# Side-chain substitutions in a minibinder against an HPt domain

The binder covered a helical face of an HPt domain-containing protein from Paracoccaceae, where a hydrophobic patch lies between charged and polar side chains.

Target sequence: MMIDVDVITEVRETLGDDTFRAFVKRMLAEVEETTARLTQLLAEGDFETLARTAHRTSGSAASIGAKALHAALKEIENVARTEDAVRRLPQLIAAIPGRAQETGDALISAVAG

Starting minibinder, 64 residues: MVEELERLRKKIKGMNEDEARRALRELIFKFIDTISVERAGEAIERAREIFREYKEYIRERERR

Target V11, L15 and F23 formed the patch, with E10 and E13 on one flank and R26, E30 and R56 on the other. The binder met this surface with its second and third helices and the loop between them. All structures described here, and all gains, losses and neutral outcomes, were computed rather than measured.

## 1. R25V/E38Y

The predicted effect of R25V/E38Y on the starting design was strongly negative. Binder R25 had hydrogen-bonded to the backbone of target E13 and T14, while binder E38 lay against target R56. Valine cannot make such side-chain bonds, but the variant could not be placed reliably, so the cause remained uncertain.

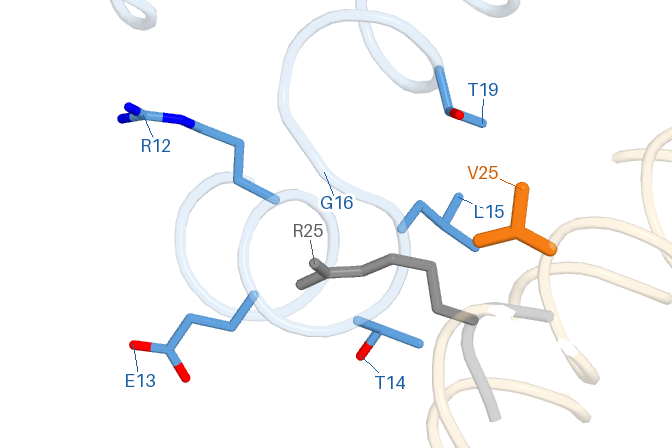
R25V near target E13, T14 and L15, with the old side chain gray, the new one orange and target residues blue. In every panel, a dashed line is a polar contact in that particular model; the text follows the consensus of the predictions, so the two can differ.

## 2. E17P/F29D/R63G

E17P/F29D/R63G was expected to help, and it became the running best. In helix 2, P17 removed a negative charge near target E13, and D29 hydrogen-bonded to target T19, which phenylalanine had only grazed. Either could explain the gain, which came although binder R25 lost its bonds to the target backbone. Binder position 63 made no lasting contact.

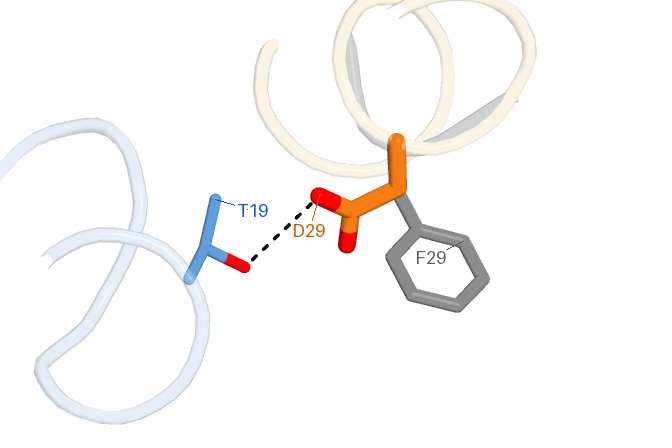
F29D beside target T19.

## 3. D33E/A40L

Adding D33E/A40L had a positive predicted effect, and both substitutions were kept. In helix 3, L40 reached target R26 as well as F23, whereas E33, like the aspartate before it, only brushed target R26. Binder I32 gained target A22, but it and binder V37 lost target F23, so the contacts gave no simple explanation.

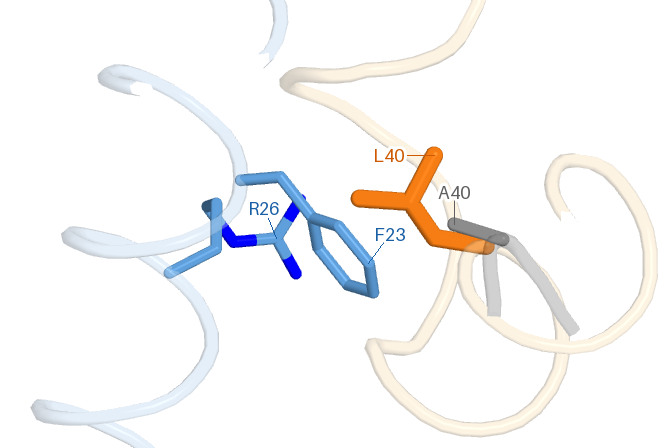
A40L with target F23 and R26.

## 4. S36Q/G41Y/I44Y

S36Q/G41Y/I44Y was expected to hurt badly and was discarded. Binder I44 had rested on target V11, L15 and F23, with G41 close to target F23 and S63 and loop residue S36 near target R26. No dependable binding mode emerged, perhaps because two tyrosines were too bulky for this closely approaching helix face.

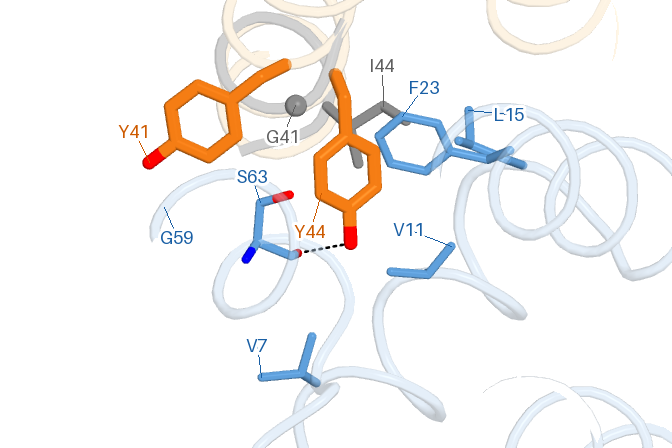
I44Y and G41Y among target V11, L15, F23 and S63.

## 5. E33I/V37M

For E33I/V37M, the prediction was strongly negative relative to design 3. At the start of helix 3, M37 kept valine's contacts and added target F23 and S60, while I33 stayed at the margin of target R26. Wider contact thus brought no net benefit, and crowding or the lost charge at binder position 33 may have been responsible.

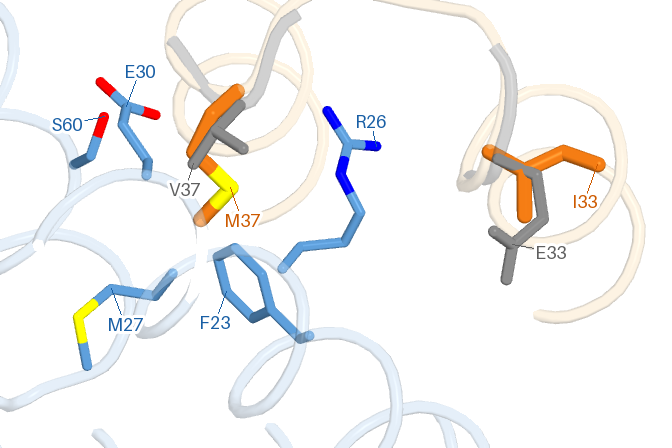
V37M and E33I with target F23, R26, M27, E30 and S60.

## 6. D29E/V37A/F51Y

D29E/V37A/F51Y was expected to hurt, leaving design 3 as the running best. Binder E29 preserved the hydrogen bond to target T19, but A37 lost target R26 and M27, and Y51 lost target E13. Thinner packing was a plausible cause, though no single substitution could be blamed.

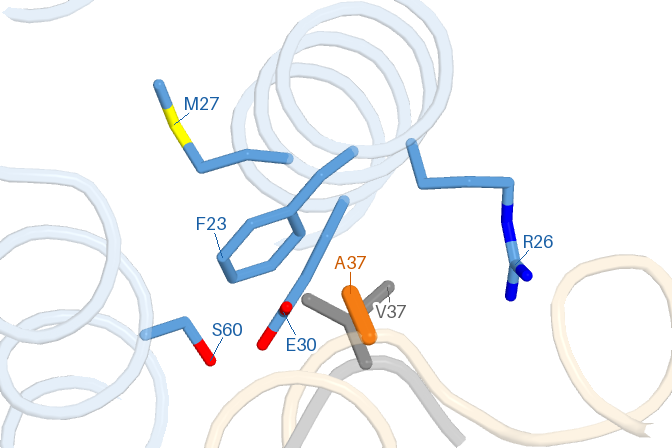
V37A facing target R26, M27 and E30.

## 7. A43G/F51Y/E60R

The predicted effect of A43G/F51Y/E60R was positive, and all three helix 3 substitutions were carried forward. Y51 lay on target E13 and T14 just as phenylalanine had, and binder positions 43 and 60 had no consistent target partner. The contacts did not explain the gain.

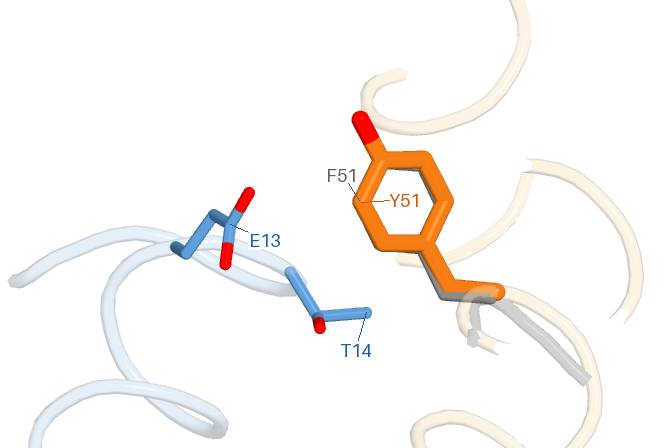
F51Y beside target E13 and T14.

## 8. D29K/E38D/E45G

Against design 7, D29K/E38D/E45G had a large negative predicted effect. Binder D38 gained a salt bridge to target R56, but K29 lost the hydrogen bond to target T19 and G45 lost contact with target S63. These losses, and glycine's tendency to destabilize helices, may have outweighed the new charge pair.

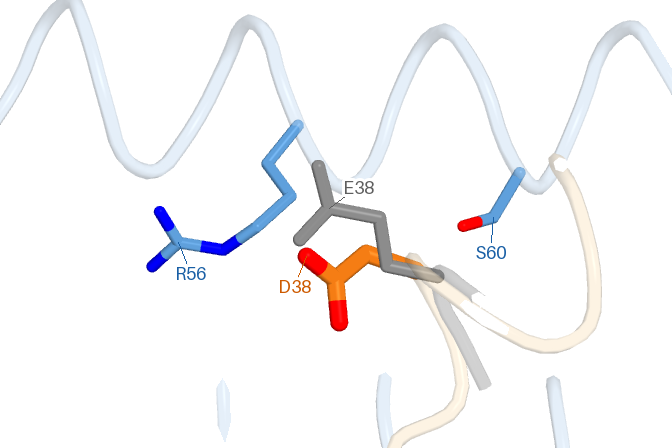
E38D near target R56 and S60.

## 9. E33D/I44T

E33D/I44T was expected to hurt substantially and was not kept. Binder T44 still touched target V11 and F23 but no longer L15, and binder I32 lost target A22. Because position 33 remained peripheral, the smaller, more polar threonine on the hydrophobic patch seemed the likelier cause.

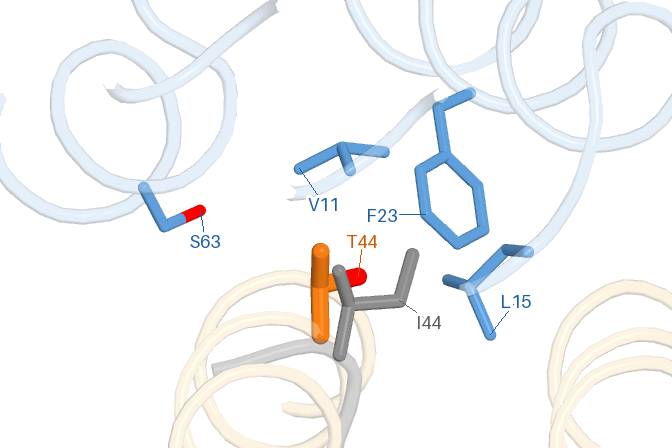
I44T over target V11, L15 and F23.

## 10. E33L/V37A/E45L

A strongly negative prediction ruled out E33L/V37A/E45L. Binder A37 kept target E30 but lost R26, L45 gave up target S63, and L33 only skimmed target R26. Replacing two glutamates with leucines that found little to pack against may have added to the cost.

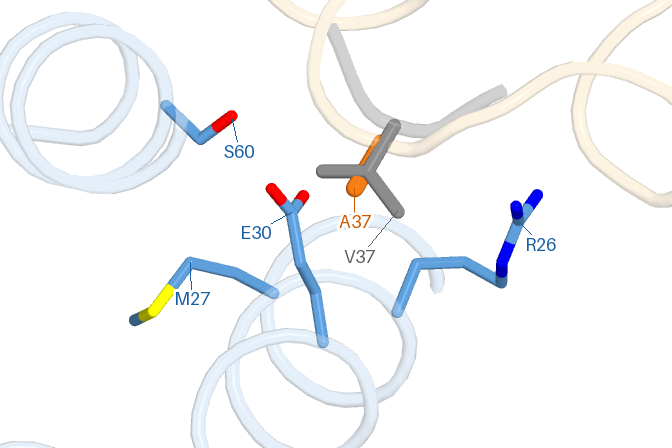
V37A with target R26, M27, E30 and S60.

## 11. R25I/D29G/E45A

R25I/D29G/E45A was expected to hurt greatly, so design 7 remained the running best. Binder I25 held target L15 and added G16, but G29 and A45 lost target T19 and S63, respectively. Contacts elsewhere shifted both ways. As in design 8, removing both acidic side chains was a possible cause.

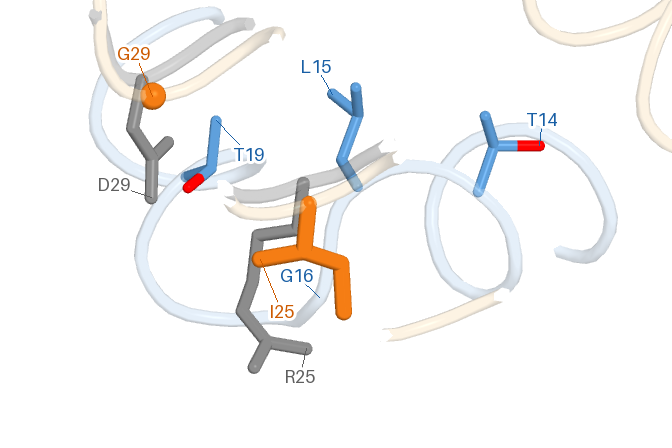
R25I and D29G near target L15, G16 and T19.

## 12. I35G/L40A

With a positive predicted effect, I35G/L40A became the running best. Loop residue G35 retained the backbone hydrogen bond with target R26. The restored A40 touched only target F23, and binder I32 and V37 regained that ring, reversing their losses in design 3. A smaller side chain and a more flexible loop may together have let the helices settle around it.

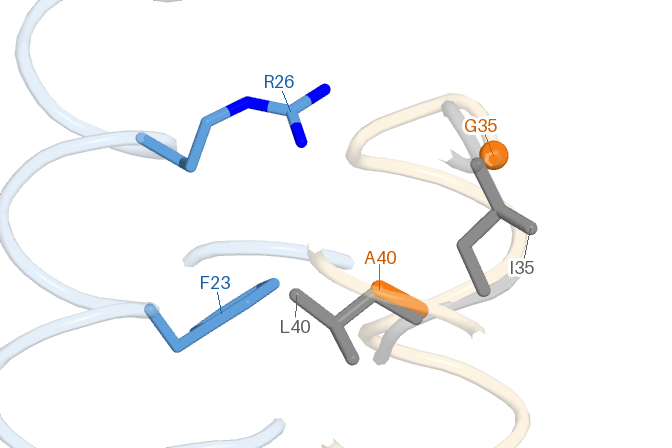
L40A and I35G with target F23 and R26.

## 13. R25M/I44V

The predicted effect of R25M/I44V was sharply negative, and the pair was dropped. Binder R25 had lain on target L15, and I44 had spanned target V11, L15, F23 and I64. Valine may have been too short to fill that site, but without a trustworthy model of the complex this remained conjecture.

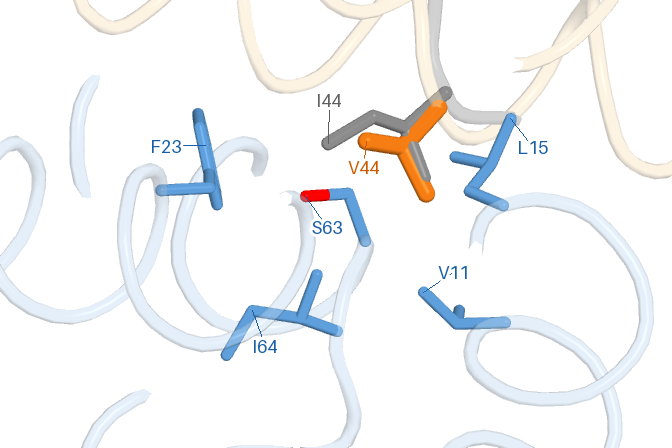
I44V, laid onto the earlier design's pose, with target V11, L15, F23 and I64.

## 14. E45K/R48H

Relative to design 12, E45K/R48H was expected to hurt severely. Binder R48 had stretched across target V7, E10 and V11 and formed a salt bridge with E10, while binder E45 met target S63. The variant had no reliable placement. Histidine, shorter and mostly neutral, probably could not replace arginine, and the charge reversal at position 45 may have contributed.

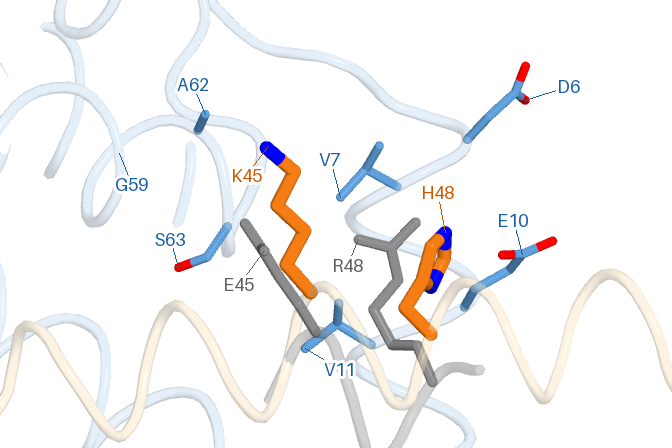
R48H and E45K near target V7, E10, V11 and S63.

## 15. D29N/E38Q/I44F

D29N/E38Q/I44F gave a strongly negative prediction and was set aside. It neutralized the binder acids facing target T19 and R56 and put a rigid ring where isoleucine had fitted the hydrophobic patch. The bound arrangement was too uncertain to show which change mattered.

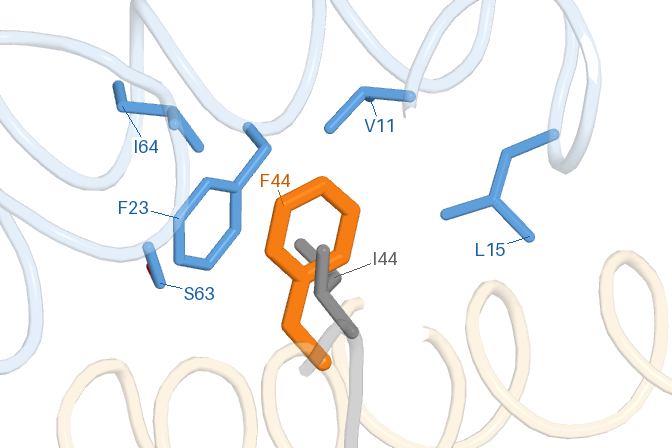
I44F among target V11, L15, F23 and I64.

## 16. D29L/E38K

D29L/E38K was expected to hurt considerably and was not retained. Binder L29 touched target T19 without a hydrogen bond, K38 left target R56 and only grazed S60, and I44 lost target I64. The missing bond and repulsion between lysine and arginine were both plausible causes.

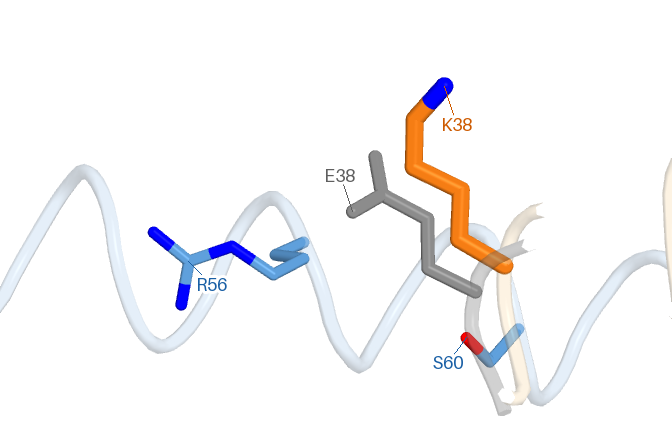
E38K beside target R56 and S60.

## 17. V37A/E38D

The predicted effect of V37A/E38D was neutral, and the running best stood. Binder A37 lost target F23, R26 and M27 but gained a backbone hydrogen bond with E30. Binder D38 stayed on target R56 and made backbone hydrogen bonds with target E30 and S60, despite the like charge of E30. The new bonds may have offset the lost packing.

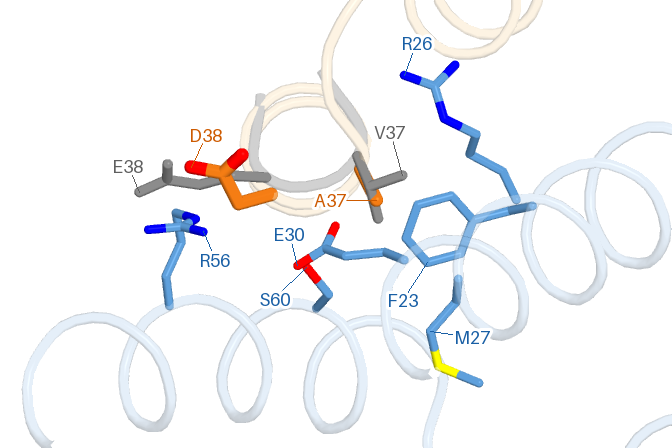
V37A and E38D with target F23, R26, E30, R56 and S60.

## The best design and what the predictions favored

Design 12 was the best overall, predicted to be far better than the start and modelled with a confident interface. It carried E17P/F29D/D33E/I35G/A43G/F51Y/E60R/R63G.

Final sequence: MVEELERLRKKIKGMNPDEARRALRELIDKFIETGSVERAGEGIERAREIYREYKEYIRRREGR

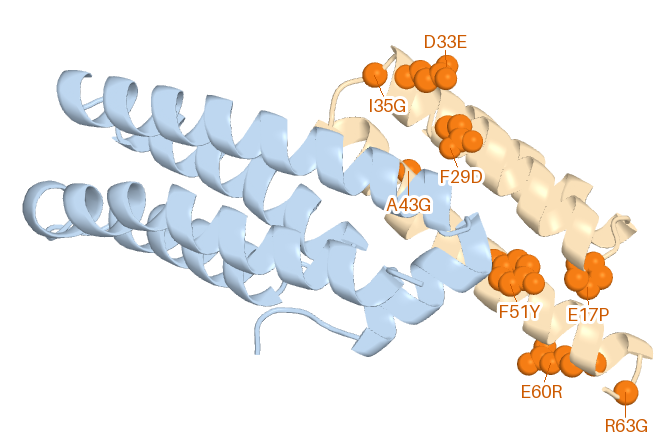
The final complex, with the target pale blue, the binder pale orange and side chains that differ from the start as orange spheres.

The predictions favored a closely fitted hydrophobic center: binder I44 on target V11, L15, F23 and I64, binder I28 on target L15, and binder I32, V37 and A40 around target F23. Every design with a smaller or aromatic residue at binder position 44 fared far worse, whereas alanine at 37 was tolerated alongside D38.

Around that center, they favored complementary polar groups. These were binder D29 to hydrogen-bond with target T19, an acid at 38 facing target R56, E45 against target S63, and R48, R52 and K55 to pair with target E10 and E13. They argued against replacing binder R25, D29, E45 or R48, removing the negative charge at 33 or 38, or crowding the center with aromatic rings. Because substitutions always came in groups, these preferences for individual positions remained inferences.